Scientist: The target is a bacterial DUF3795 domain-containing protein, or possibly one domain of it: MTDKMVAFCGICCTDCPAYIATQKDDEVEKRKVAEQWSKFSPEKPPLKPEEVECDGCFSISGRLFNYCKECQIRKCGLEKGVKNCAYCDEYLCDKLEKFFTQFPDVKKNLEEIRRSL

The starting antibody Fv, numbered sequentially along each chain, is: VH: QVQLVQSGAEVKKPGASVKVSCKASGYTFDYLNISWVRQAPGQGIEWMGWILDNYDLINYAQKVQGRVTMTTDRSTSTAYMDLRSLRSDDTAVYYCARVGIVSISGGKPHVTIRVWGQGTTVTVSS VL: DVVMTQSPLSLPVTLGQPASISCRSSQSLVDSDGEIILNWFQQRPGQSPRRLIYKVSDRSSGVPDRFSGSGSGTDFTLKISRVEAEDVGFYYCMQNFQEPHTFGGGTKVEIK

Modelled complex:
């Protein structure tokens, strides 16, 4: 993985532990990710290693973490056929602004791409 | 704004081939996701197939399978549709269209046509 | 093949009045995730088609809110709440759920 994969929303998939573990087919690492991510929702059943499998935001293969499957930014990007939200004519739509309020560092990735356009 | 500009009108004889080009302009993209449709005079619109360039997937309508080839050239942002062994009932306006993905059910992408080219009239007559 | 049946084939309307176009599919268009893959296109005279509605009711960017889509399963409707002169042309429904993707036969909207 020499190239950076910037998702529709600006998250770097190539830095994501679920993506990395999936690409390496590393069951030990998938289990560690599942255990760590289960801590964020202790009221829910613990995640299984297969439930954190992810081929990245752009994948249509079906191996996606459930959050990615339900993500409205991803769904919008796929429908518009943009490379990511930095390329969208409606950049800084309400969906992105809400997301960036919680994850301002992620906005930086898309802003960097927009400056090079 | 993404725009699709198609090649000019063609007149062909039965048995010949036609290759229609479809150039994307506007934002720079690394890939082309294109559906091809046609509309015969006084007839409805008929789907011919799609290419999802960024996923290396191609899907042809059964009625034209074996006679059609869809390709892309990313260096020129151009998609092509080559239809061979032309018949008089291939006379139509041929459209390219940029598609988006709206669903992935059963591991299969489902698309919607977003933006249409201006159309290319192909006339097949003896 | 999924057969898409539109009605009416011709729809003369008075300016400022509502218009309604029906589209019926020969089988369900609901995918395994509950999404319905049904689109509406407008083709003005001398122009290429443009998308009005996708996924039954989602308006494309730049489409006026006088256009609305509704329906479920196999029965779908495009409504124009107040017809304007620029709405003249052909309207098509299209399903993209089953291959081959198929279109309705079209509805010609004209001002009477």
């Amino acid at each position: 993985m020499t190239d950076k994969m910037v998702a529709f929303c600006g998250i770097c998939c190539t830095d994501c532990p679920a993506y990395i573990a999936t690409q390496k087919d590393d069951e030990v690492e998938k289990r560690k990710v599942a255990e760590q991510w289960s801590k964020f929702s202790p009221e829910k059943p613990p995640l299984k290693p297969e439930e954190v499998e992810c081929d990245g935001c752009f994948s249509i293969s079906g191996r996606l973490f459930n959050y990615c499957k339900e993500c409205q930014i991803r769904k919008c990007g796929l429908e518009k056929g943009v490379k990511n939200c930095a390329y969208c004519d409606e950049y800084l739509c309400d969906k992105l602004e809400k997301f960036f309020t919680q994850f301002p560092d992620v906005k930086k990735n898309l802003e960097e791409i927009r400056r090079s356009l | 704004q993404v725009q699709l500009v198609q090649s000019g009108a063609e007149v062909k004889k039965p048995g010949a081939s036609v290759k229609v080009s479809c150039k994307a302009s506007g934002y720079t993209f690394d890939y082309l996701n294109i559906s091809w449709v046609r509309q015969a005079p006084g007839q409805g619109i008929e789907w011919m197939g799609w290419i999802l360039d960024n996923y290396d997937l191609i899907n042809y309508a059964q009625k034209v399978q074996g006679r059609v080839t869809m390709t892309t050239d990313r260096s020129t942002s151009t998609a092509y549709m080559d239809l061979r062994s032309l018949r008089s009932d291939d006379t139509a306006v041929y459209y390219c269209a940029r598609v988006g993905i709206v669903s992935i059910s059963g591991g299969k992408p489902h698309v919607t046509i977003r933006v249409w080219g201006q159309g290319t009239t192909v006339t097949v007559s003896s | 093949d999924v057969v898409m049946t539109q009605s009416p084939l011709s729809l003369p309307v008075t300016l400022g009045q509502p218009a309604s176009i029906s589209c019926r599919s020969s089988q369900s268009l609901v995918d395994s995730d509950g999404e319905i893959i049904l689109n509406w296109f407008q083709q003005r005279p001398g122009q290429s088609p443009r998308r009005l509605i996708y996924k039954v009711s989602d308006r494309s960017s730049g489409v006026p809110d006088r256009f609305s889509g509704s329906g479920s399963g196999t029965d779908f409707t495009l409504k124009i709440s107040r017809v304007e002169a620029e709405d003249v042309g052909f309207y098509y429904c299209m399903q993209n759920f089953q291959e081959p993707h198929t279109f309705g036969g079209g509805t010609k909207v004209e001002i009477k």

Colleague: Every structure and binding effect here is computed rather than measured.

Scientist: Does binding get worse or better with heavy R114→Y plus light Y54→R?

Colleague: Worse, the prediction says. Heavy R114 in CDR-H3 forms a salt bridge with target E79. Tyrosine still lies against E79 and neighbouring K80, but has no charge to pair. The arginine at light framework position 54 adds its own bridge to E79, while light S61 loses its hydrogen bond to target E90 and the heavy Q1 backbone gains one to target D89. Moving the charge apparently isn't an even trade, though the two substitutions can't be judged separately.

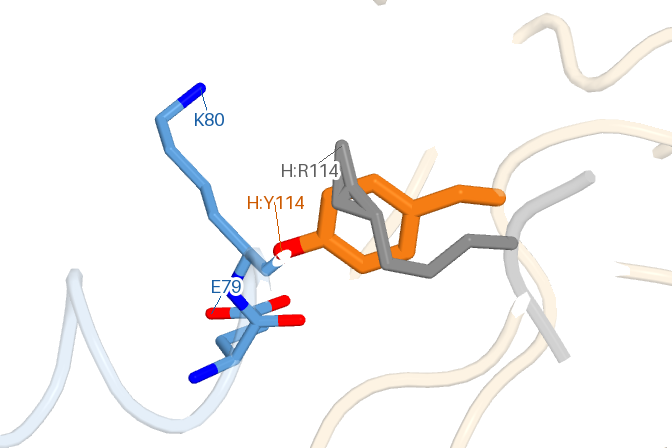
Heavy R114→Y beside target E79 and K80, with the old side chain gray, the new one orange and target residues blue. In every panel, a dashed line is a polar contact in that particular model; some don't hold up in repeat predictions, and the text doesn't count them.

Scientist: Is heavy G107→W likely to hurt the interaction?

Colleague: Yes, it is predicted to. This CDR-H3 glycine only grazes target I60, whereas tryptophan rests against target I60, S61 and G62. But heavy Y31 loses its hydrogen bond to the target G81 backbone, so the added bulk may shift the fit elsewhere.

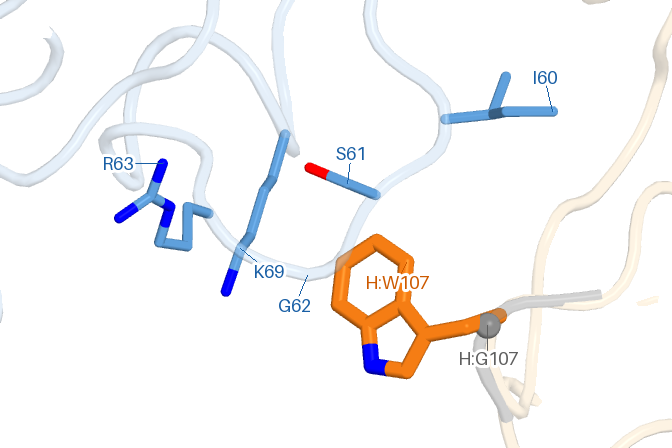
Heavy G107→W with target I60, S61, G62, R63 and K69.

Scientist: Suppose heavy R98→E and T112→S are present. Is this a poorer binder?

Colleague: Yes, a far poorer one by prediction, with no reliable placement on the target. In the starting CDR-H3, R98 brushes target K80 and G81, and T112 sits against target E79. Reversing a charge near that glutamate could be costly, as could trimming threonine's methyl group, but neither is tested alone.

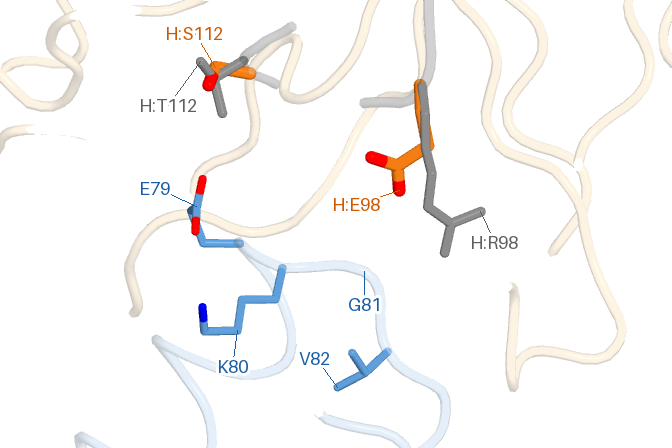
Heavy R98→E and T112→S, laid onto the earlier design's pose, with target E79, K80, G81 and V82.

Scientist: If we introduce heavy G100→F, should we expect an improvement?

Colleague: No, expect a steep decline, with no convincing bound arrangement. G100 lies lightly against target L78 and E79, just before heavy I101, which hydrogen-bonds to them backbone to backbone. An aromatic ring may leave no room for that close approach.

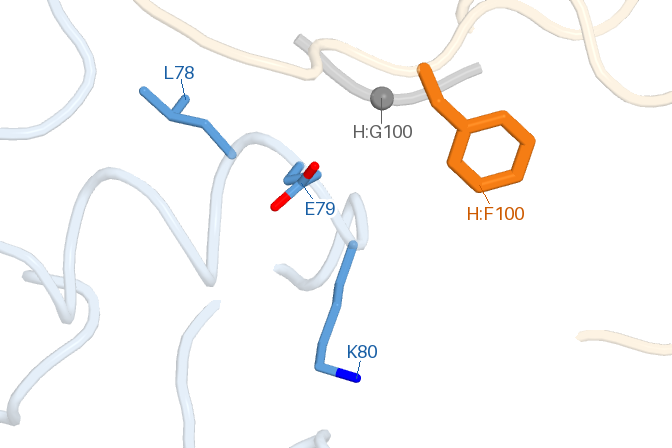
Heavy G100→F with target L78, E79 and K80.

Scientist: And is binding worse or better with heavy G100→I?

Colleague: Much worse, most likely, and again the predicted placement is uncertain. Isoleucine is smaller than phenylalanine, but branches close to the backbone. I infer that this spot needs glycine's tiny size or its freedom to bend.

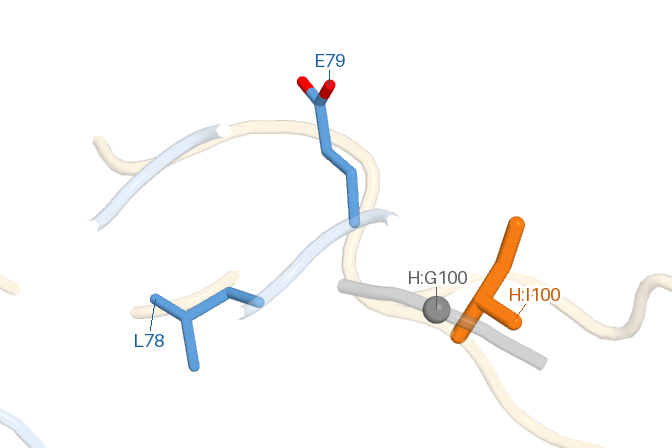
Heavy G100→I with target L78 and E79.

Scientist: Would heavy Y31→F hurt the interaction?

Colleague: No, it should actually help, according to the prediction. In CDR-H1, the tyrosine hydrogen-bonds to the backbone of target G81 and V82. Phenylalanine gives up those bonds and settles against target G81 and K83. Perhaps the ring fits better once it has no hydroxyl to satisfy. This mutant becomes the working design.

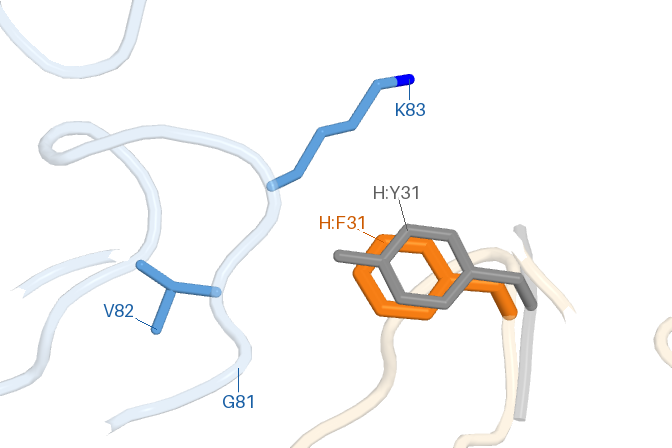
Heavy Y31→F with target G81, V82 and K83.

Scientist: Suppose we add heavy F29→Y. Does that make a poorer binder?

Colleague: No, a better one is predicted, and the working design takes it on. Also in CDR-H1, F29 contacts target V82 and Y87, while tyrosine keeps only V82 in this mutant. The hydroxyl gains no hydrogen bond to the target, so the contacts don't explain the improvement.

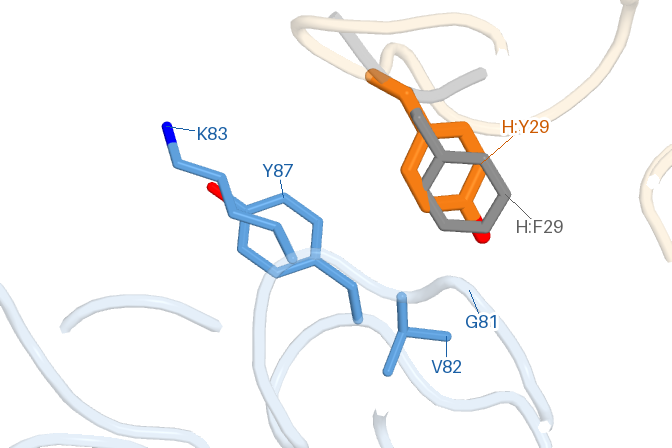
Heavy F29→Y with target G81, V82, K83 and Y87.

Scientist: Should we expect heavy I101→H with V102→Y to improve things?

Colleague: No, expect a large decline, with no dependable model of the complex. Besides its backbone bonds, I101 nestles against target I60 and L78, and V102 rests on target E79. Larger, more polar rings may disturb this snug stretch of CDR-H3, though either substitution could be responsible.

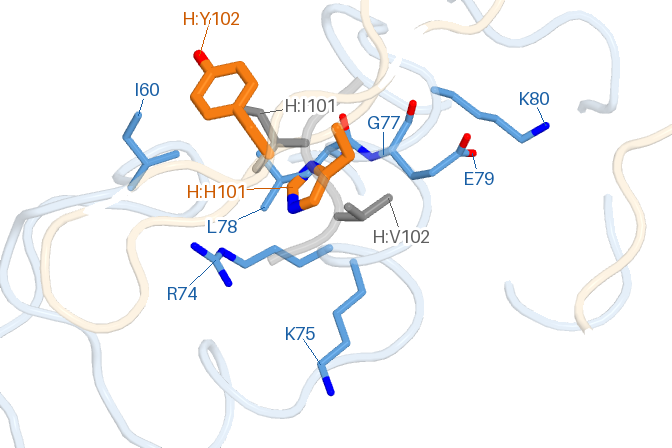
Heavy I101→H and V102→Y, laid onto the earlier design's pose, with target I60, R74, K75, G77, L78, E79 and K80.

Scientist: Does binding get worse or better with heavy P109→Q and light S61→K?

Colleague: Far worse, by prediction, and where the mutant sits becomes unclear. P109 in CDR-H3 presses on target I60, and light S61 in CDR-L2 hydrogen-bonds to target E90. Glutamine gives up a rigid, nonpolar ring, and lysine, although opposite in charge to E90, is much longer than serine. Either might spoil the fit.

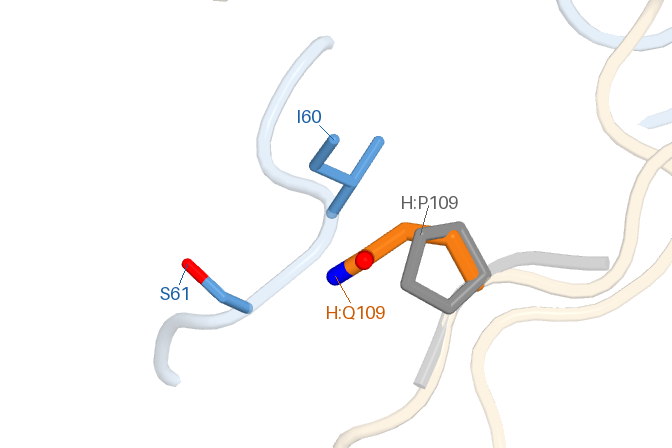
Heavy P109→Q with target I60 and S61.

Scientist: Are heavy L57→M and G100→R likely to hurt?

Colleague: Yes, badly: the prediction finds no trustworthy binding arrangement. L57 in CDR-H2 only skims target I60. An arginine at 100 could in principle pair with target E79, but the earlier mutants suggest that large side chains don't fit there. I suspect the arginine, without being able to clear the methionine.

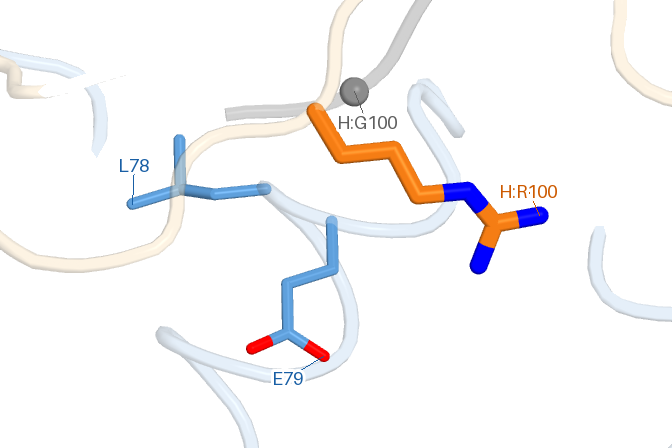
Heavy G100→R with target L78 and E79.

Scientist: Suppose heavy R114→T is present alone. Is the binder poorer?

Colleague: Yes, far poorer in the prediction. In the working design, R114 lies along target E79 and K80, bridges to the E79 side chain and hydrogen-bonds to its backbone. Short, neutral threonine hardly reaches E79. Those interactions evidently outweigh any repulsion between the arginine and K80, which also fits the earlier tyrosine mutant.

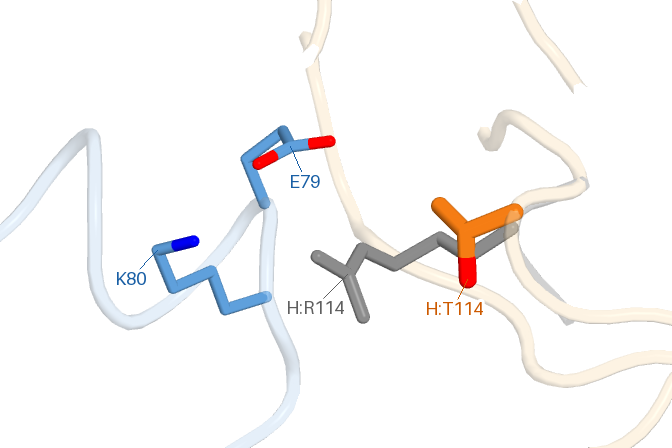
Heavy R114→T with target E79 and K80.

Scientist: If we introduce light D31→A and F97→L, should we expect an improvement?

Colleague: Yes, an improvement is expected, and both join the working design. They remove a negative charge from CDR-L1 and an aromatic ring from CDR-L3. Neither position touches the target consistently, before or after, so the contacts offer no explanation, and neither substitution can take the credit alone.

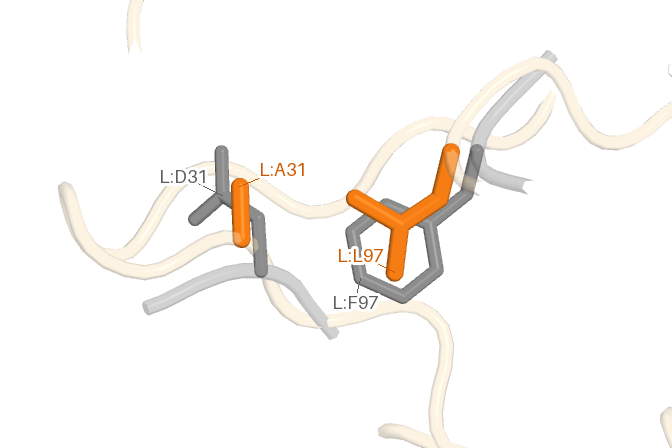
Light D31→A and F97→L, with no target residue close enough to draw.

Scientist: Is binding worse or better with heavy Y27→L plus light D58→E?

Colleague: Most likely neither, as the prediction is about the same. One swaps a ring for an aliphatic side chain in CDR-H1, and the other lengthens an acid in CDR-L2. Old and new residues alike lack stable target contacts, and the working design stays as it is.

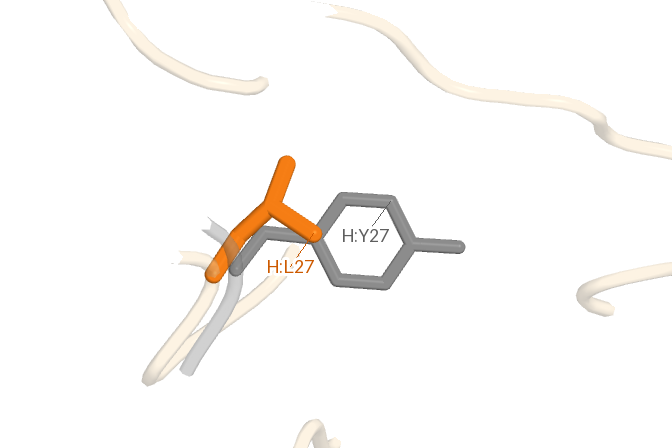
Heavy Y27→L, with no target residue close enough to draw.

Scientist: Is light D33→E likely to hurt the interaction?

Colleague: No, the predicted interaction stays about the same. This CDR-L1 position keeps its charge and makes no lasting contact with the target in either form, so there is probably little to gain or lose. The aspartate stays.

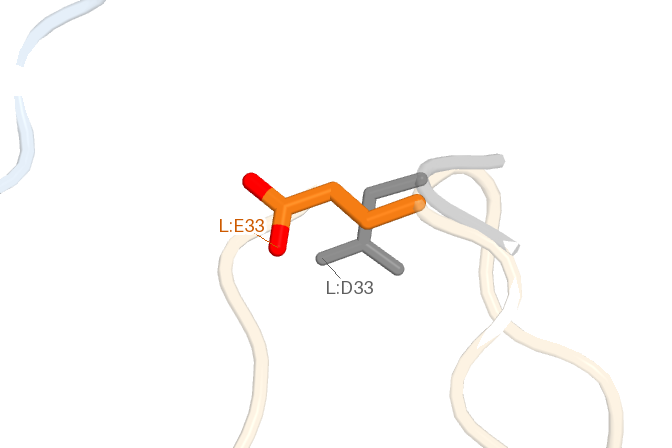
Light D33→E, with no target residue close enough to draw.

Scientist: Suppose heavy I101→P is present. Does the binder get poorer?

Colleague: Yes, much poorer by prediction, with no well-defined position on the target. I101 leans on target L78 and pairs its backbone with L78 and E79. Proline has no backbone NH to donate and restricts the loop's shape, so it plausibly breaks that pairing.

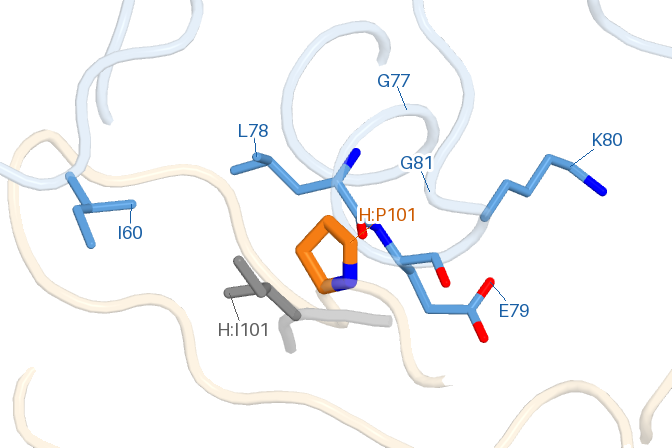
Heavy I101→P, laid onto the earlier design's pose, with target I60, G77, L78, E79, K80 and G81.

Scientist: Which design comes out best overall?

Colleague: The one with heavy F29→Y and Y31→F and light D31→A and F97→L. It is predicted to bind far better than the start, with moderate confidence in the modelled interface. Its sequence is: VH: QVQLVQSGAEVKKPGASVKVSCKASGYTYDFLNISWVRQAPGQGIEWMGWILDNYDLINYAQKVQGRVTMTTDRSTSTAYMDLRSLRSDDTAVYYCARVGIVSISGGKPHVTIRVWGQGTTVTVSS VL: DVVMTQSPLSLPVTLGQPASISCRSSQSLVASDGEIILNWFQQRPGQSPRRLIYKVSDRSSGVPDRFSGSGSGTDFTLKISRVEAEDVGFYYCMQNLQEPHTFGGGTKVEIK

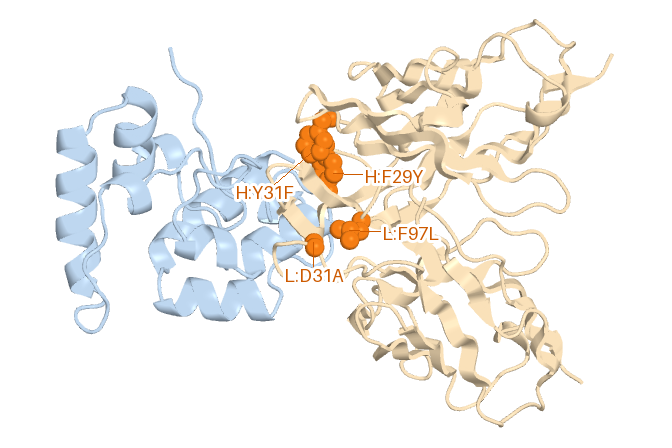
The whole final complex, with the target pale blue, the binder pale orange and side chains that differ from the start as orange spheres.

Scientist: So what does this target want from a binder?

Colleague: The predictions favor a close fit around the helical residues L78, E79 and K80 of the target. E79 takes salt bridges from heavy R114 and light R51, with heavy V102 and light Y54 against it. Heavy I101 supplies backbone pairing and a nonpolar side chain for L78, next to a glycine at heavy 100. In the final model, heavy R98 also hydrogen-bonds to the backbone of target K80 and G81.

Around that centre, they favor aromatic rings in CDR-H1: phenylalanine at heavy 31 against target G81 and K83, and tyrosine at heavy 29 against target V82 and, in the final model, Y87. Target I60 is covered by the largely nonpolar heavy Y55, I104 and P109. Heavy Y55 also hydrogen-bonds to the target F58 backbone, light S61 to target E90, and the heavy Q1 backbone to target D89.

They disfavor large side chains at heavy 100, proline at heavy 101, tryptophan at heavy 107 and giving up the arginine at heavy 114. The paired substitutions also argue for caution at heavy 98, 102, 109 and 112 and light 61, without showing that each matters alone.